User: The target is a phytoene/squalene synthase family protein from Hyphomonadaceae.

Target sequence: MVSMTHSSTPPTPEIWLNIDRRLRTGDEDRWLSSRYAQSEARNDLIALYAFCWELARVRLIVTEPTLGAIRFQWWRDALTELEEGRPPRAHDVVSVVAVMLDRSTLNTADLMSIVDGYETAFEQKDRALEPEAAIAGFASRIVAPSVDLGADIEKLAHEFAAARRGEAVASPAPIVRLPTAVLPALAHFRLRKLYAREVSPRPLSKRLSVLRAVLSGKV

Starting minibinder: MRKLTPKEFKDLYDVVSYYIDALHLKDQEAYFYKLEQIGEDDKYIYFRLYYKTSKGEKKYVDFRIPRR

Expert: All structures and changes in binding discussed here are computed predictions, with no measurement to confirm them.

User: What does L12→I/E29→D/Y31→H do to the binder?

Expert: It is predicted to weaken binding, so the starting design stays as the reference. Originally, helix residue L12 rests on target I70, loop residue E29 pairs with target R21, and strand residue Y31 meets target I61. The variant cannot be placed reliably, leaving the cause open.

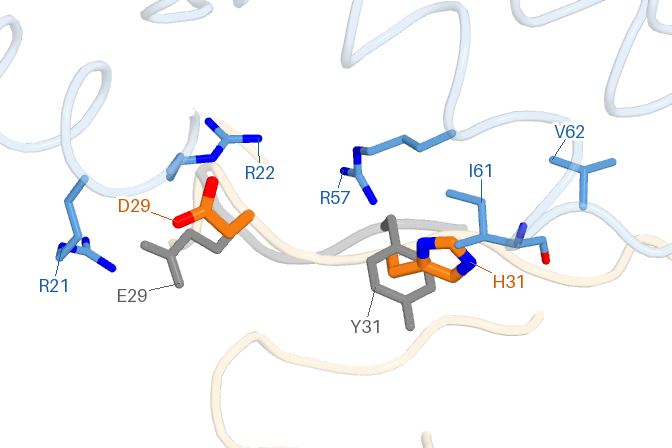
Y31→H and E29→D overlaid on the earlier pose, with old side chains gray, new ones orange, and target residues including R21 and I61 blue. Dashes in these pictures mark polar contacts in a single prediction; a bond that most other predictions lack is treated as absent in the text.

User: And E29→D/K34→V?

Expert: The predicted effect is neutral, and neither substitution is kept. The shorter acid moves its salt bridge from target R21 to R22, while strand position 34 only grazes the target with either side chain.

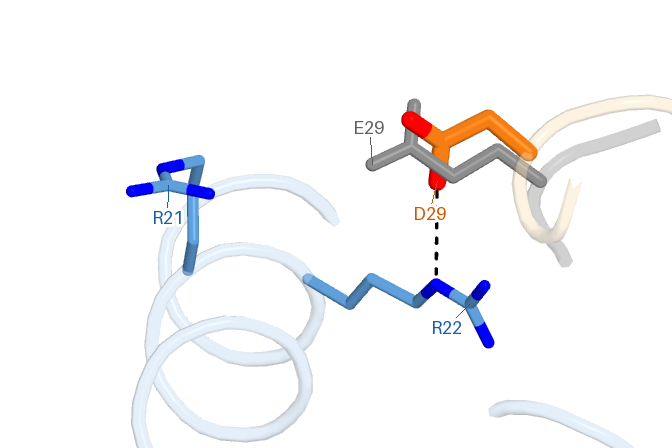
E29→D beside target R21 and R22.

User: What about L12→I/D21→N?

Expert: This pair is predicted to strengthen binding greatly and becomes the reference. On the binder's helix, I12 makes less contact with target I70 than leucine does, and N21 keeps the hydrogen bond to target W74 while shedding a negative charge. A neutral amide may be easier to bury, but the contacts do not explain the gain or assign it to either substitution.

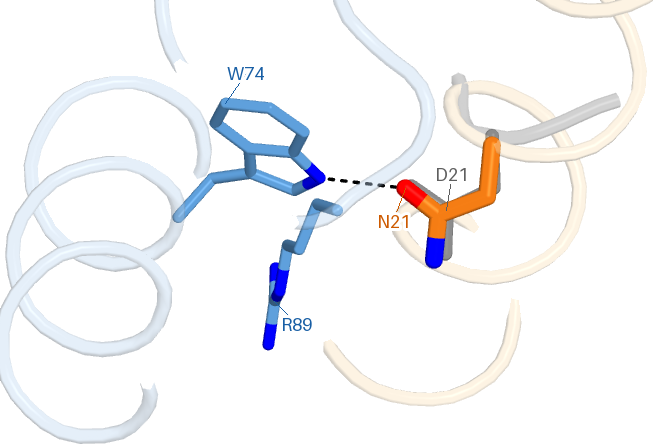
D21→N near target W74 and R89.

User: How does Y13→H/Y31→D fare?

Expert: The predicted effect is strongly negative. Helix residue Y13 spans target I70, Q73, W74 and D77, whereas histidine keeps only the Q73 contact and the hydrogen bond to D77. Binder D31 gains a salt bridge to target R57, which apparently cannot make up for losing the tyrosines.

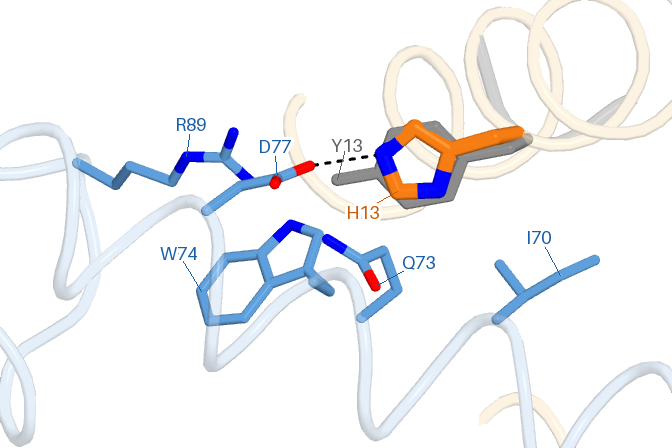
Y13→H among target I70, Q73, W74 and D77.

User: And Y13→K/H24→T/Y33→I?

Expert: Binding is predicted to weaken sharply, and no dependable pose emerges. The round removes Y13's broad footprint, helix residue H24's ring beside target H91, and a strand tyrosine that only skims the target. Lost aromatic packing is a plausible cause.

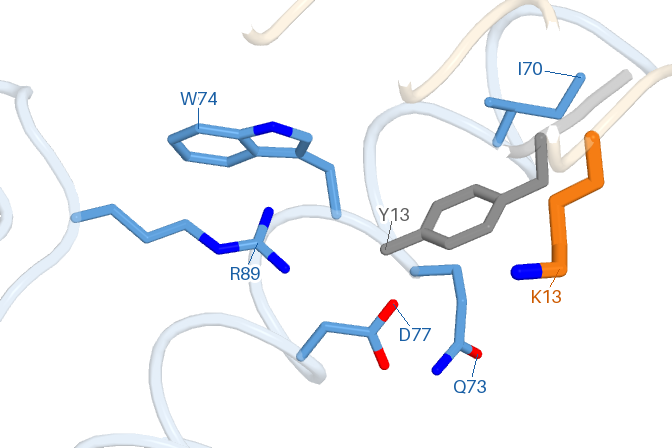
Y13→K with target I70, W74 and D77.

User: What happens with F9→V/Y13→I?

Expert: It is predicted to be very harmful. In the reference, helix residue F9 covers target T66, A69 and I70. The variant's placement is uncertain, but smaller, branched side chains probably cannot cover the same surface, and isoleucine cannot replace Y13's hydrogen bond.

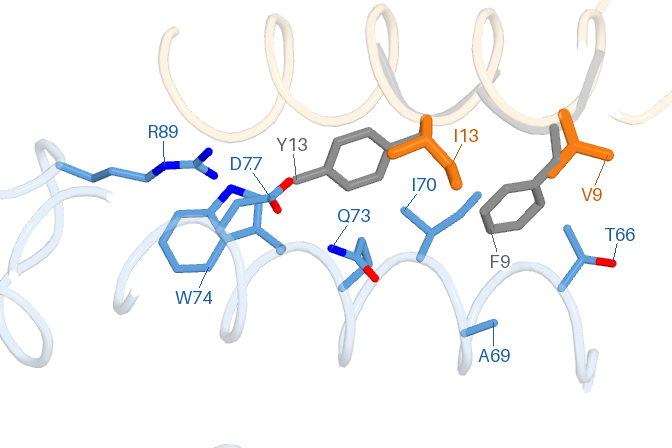
F9→V and Y13→I near target T66, I70, W74 and D77.

User: And I20→V/H24→A/L25→A?

Expert: Trimming these helix residues is predicted to weaken binding greatly. V20 still reaches target W74 but loses R71, and the alanines scarcely reach target A90 and H91. Binder Y13 also stops packing against target D77. This end of the helix seems to need bulk.

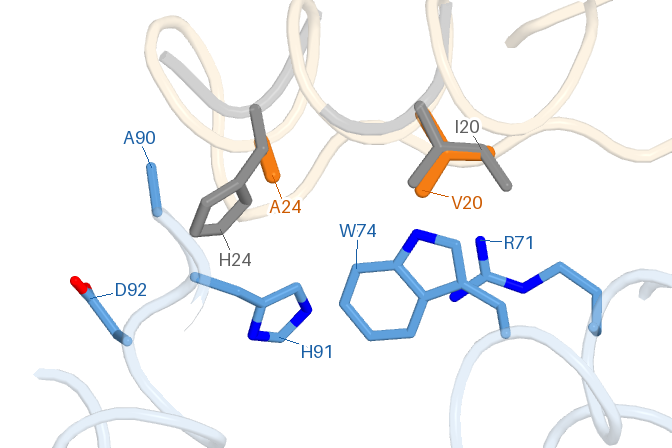
H24→A and I20→V facing target R71, W74 and H91.

User: What does Y13→R/I20→M/K34→D do?

Expert: Its predicted effect is negative. Binder R13 retains target I70 and Q73 but loses W74 and D77. M20 preserves isoleucine's partners and D34 adds a hydrogen bond to target T63, so position 13 is the likeliest cause, though it is not tested alone.

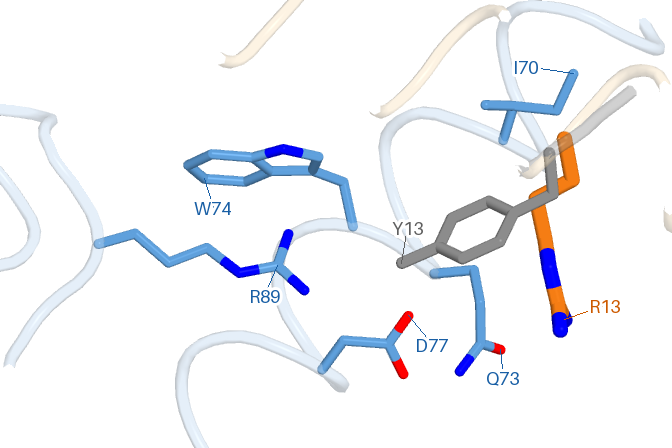
Y13→R beside target I70, Q73, W74 and D77.

User: How about F9→Q/A22→R?

Expert: The pair is predicted to be harmful. Polar glutamine gives up F9's hold on target T66, A69 and I70, while binder helix position 22 has no lasting contact either way. Binder M1 also leaves target T66. Losing the hydrophobic ring may loosen this end of the interface.

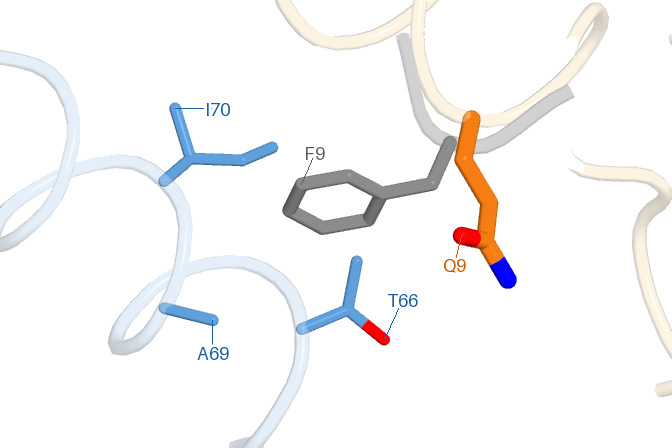
F9→Q next to target T66, A69 and I70.

User: And Y31→H/K34→D?

Expert: The predicted effect is positive, and both substitutions join the reference. H31 keeps target I61, adds V62 and hydrogen-bonds to T63, suggesting that a small polar ring suits this spot. D34 lies near target E64, a potentially repulsive pairing. The pose also shifts: binder V16 gains target L67 and binder S17 gains target W74, while F9 loses target T66 and A69. Neither substitution can be credited alone.

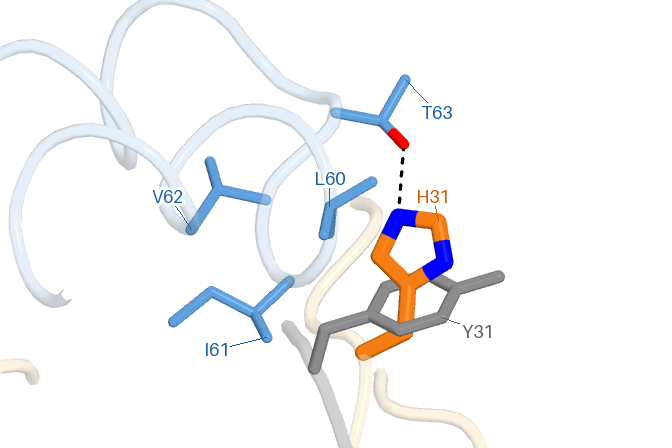
Y31→H by target I61, V62 and T63, with the old binder overlaid on the new pose.

User: What comes of Y13→R/H24→Y/A30→G?

Expert: It is predicted to be very harmful, with no trustworthy pose. In the reference, Y13 hydrogen-bonds to target D77 and R89, H24 rests on target I61, and loop residue A30 brushes that same isoleucine. The loss fits the earlier Y13 replacements, although the other substitutions may contribute.

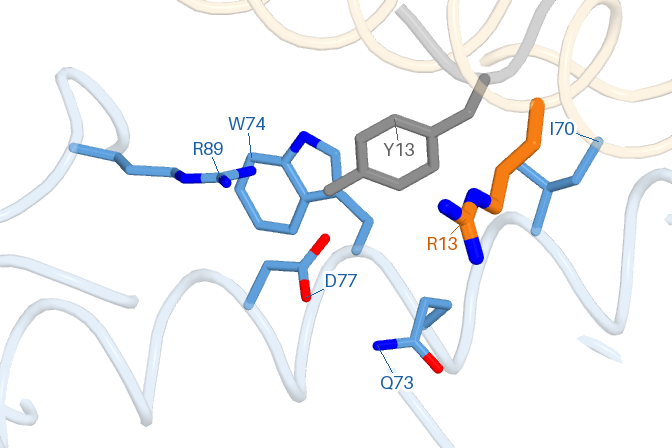
Y13→R near target W74, D77 and R89.

User: And V16→L/A30→L?

Expert: Predicted binding weakens substantially. Helix residue L16 touches target L67 and I70, as valine does, and L30 finds no stable partner. The binder shifts, losing S17's contact with target W74 and N21's hydrogen bond to target R71. Extra bulk at 16 may displace the helix.

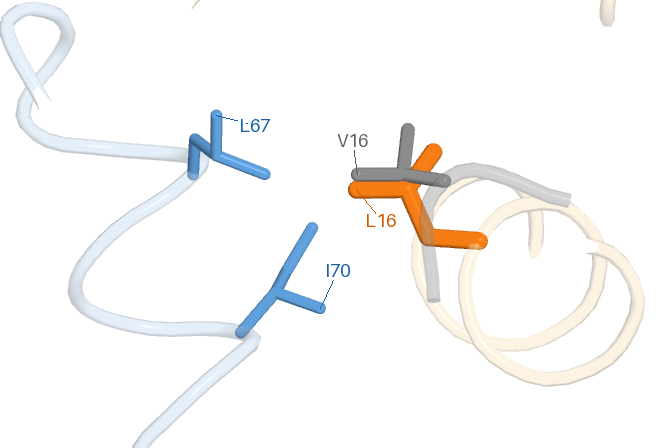
V16→L against target L67 and I70.

User: What about S17→Y/H24→E/A30→L?

Expert: The predicted effect is negative, despite new contacts. Helix residue Y17 adds hydrogen bonds to target D77 and R89, E24 trades target I61 for a salt bridge to R71, and L30 is unengaged. In the shifted pose, Y13 loses target W74 and its bond to R89, so the two tyrosines may compete for one patch.

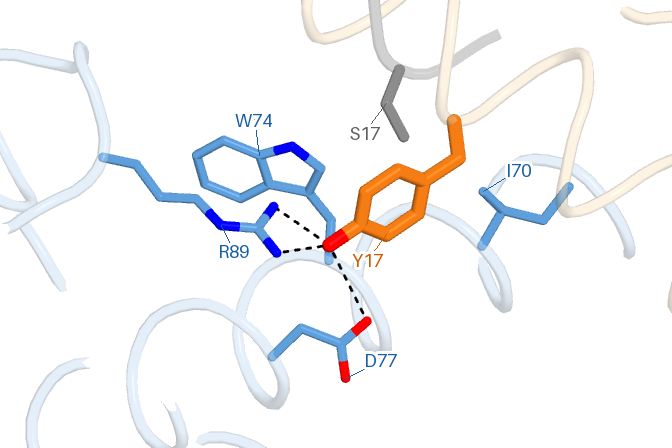
S17→Y among target W74, D77 and R89.

User: How does V16→I/H31→K compare?

Expert: It is predicted to weaken binding. I16 keeps valine's partners, but K31 holds only target I61, losing V62 and the hydrogen bond to T63. A flexible lysine may fit this target loop less well than a compact ring, though the larger residue at 16 could also matter.

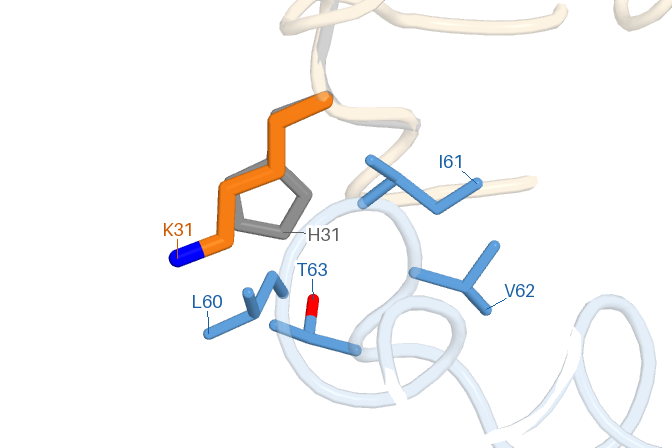
H31→K alongside target I61, V62 and T63.

User: And N21→D/Q28→E/D34→V?

Expert: The predicted effect is strongly negative. In the reference, N21 hydrogen-bonds to target R71, and loop residue Q28 to target R57. Acids might seem suited to those arginines, and valine removes a like charge near target E64, but without a reliable pose the loss goes unexplained.

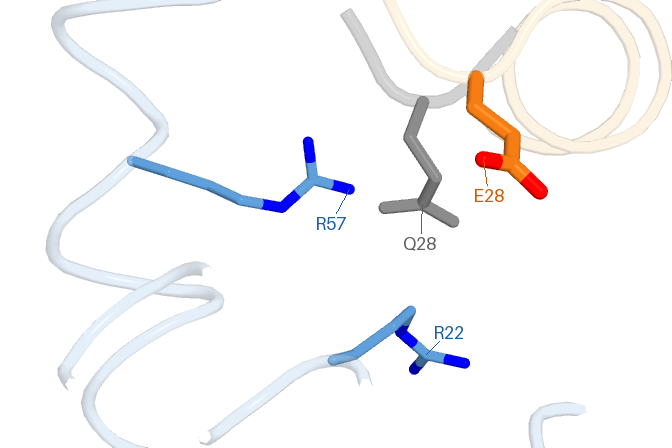
Q28→E overlaid on the earlier pose near target R22 and R57.

User: What does F9→V/L35→A give?

Expert: Binding is predicted to weaken greatly. F9 lies against target I70 and strand residue L35 against target L67. The new arrangement is uncertain, but shrinking both probably leaves this hydrophobic patch poorly covered.

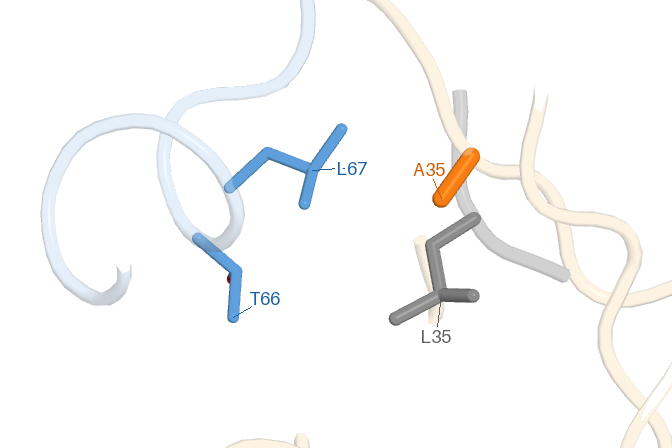
L35→A beside target T66 and L67.

User: And V16→F/I20→Y/L35→V?

Expert: This round is predicted to be very harmful. F16 extends to target R71 and W74, Y20 hydrogen-bonds to target H91, and V35 moves from target L67 to E64. The pose shifts and sheds the same S17 and N21 contacts as in the V16→L round, again suggesting limited room at 16.

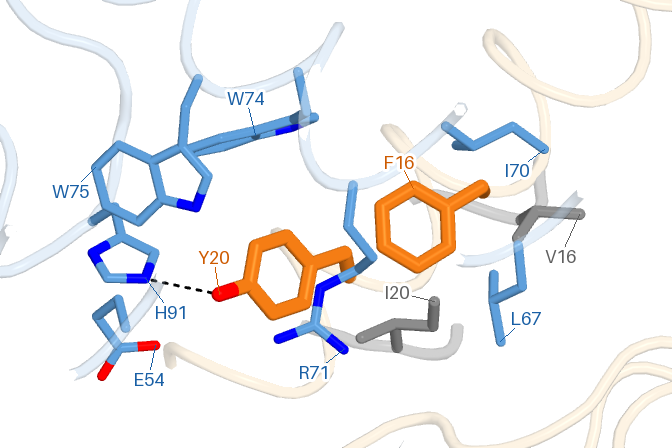
V16→F and I20→Y near target L67, R71, W74 and H91.

User: What about I20→M/H24→Y/F32→H?

Expert: It is predicted to be helpful and becomes the reference. M20 keeps target R71 and adds W74, while Y24 leaves target I61 for W74 and H91. Strand position 32 swaps backbone hydrogen bonds with target I61 and T63 for one to R71. As the pose shifts, M1 and F9 regain target T66, and S17 loses target W74. Flexible methionine and a larger ring may enclose that tryptophan better, but no substitution is isolated.

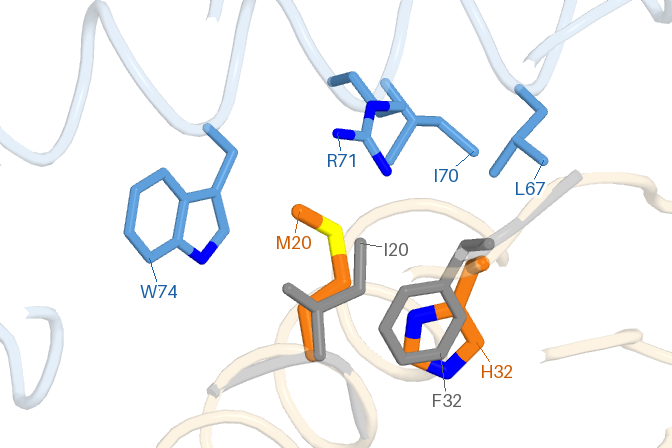
F32→H and I20→M near target R71 and W74, with the old binder overlaid on the new pose.

User: Which design comes out best, and what does this target want?

Expert: The current reference is predicted to bind far better than the start, with a confidently modelled interface. It carries L12→I/I20→M/D21→N/H24→Y/Y31→H/F32→H/K34→D.

Its sequence: MRKLTPKEFKDIYDVVSYYMNALYLKDQEAHHYDLEQIGEDDKYIYFRLYYKTSKGEKKYVDFRIPRR

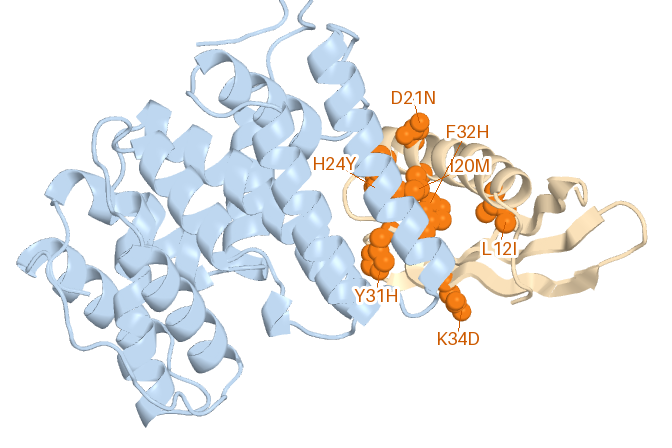
The final complex, with the target pale blue, the binder pale orange and side chains that differ from the start as orange spheres.

The predictions favor a binder helix that covers target I70 and W74, using phenylalanine at 9, a compact valine at 16, and a tyrosine at 13 that also hydrogen-bonds to target D77. Further along, they favor methionine at 20, neutral asparagine at 21, tyrosine at 24 and leucine at 25, facing target R71, W74, A90 and H91. On the binder's strand, histidine at 31 suits the surface around target I61.

They argue against replacing F9 or Y13, enlarging V16, or trimming positions 20, 24 and 25 together. New salt bridges bring no predicted gain in rounds that also give up established packing. Because the substitutions come in groups, each single-position preference remains an inference.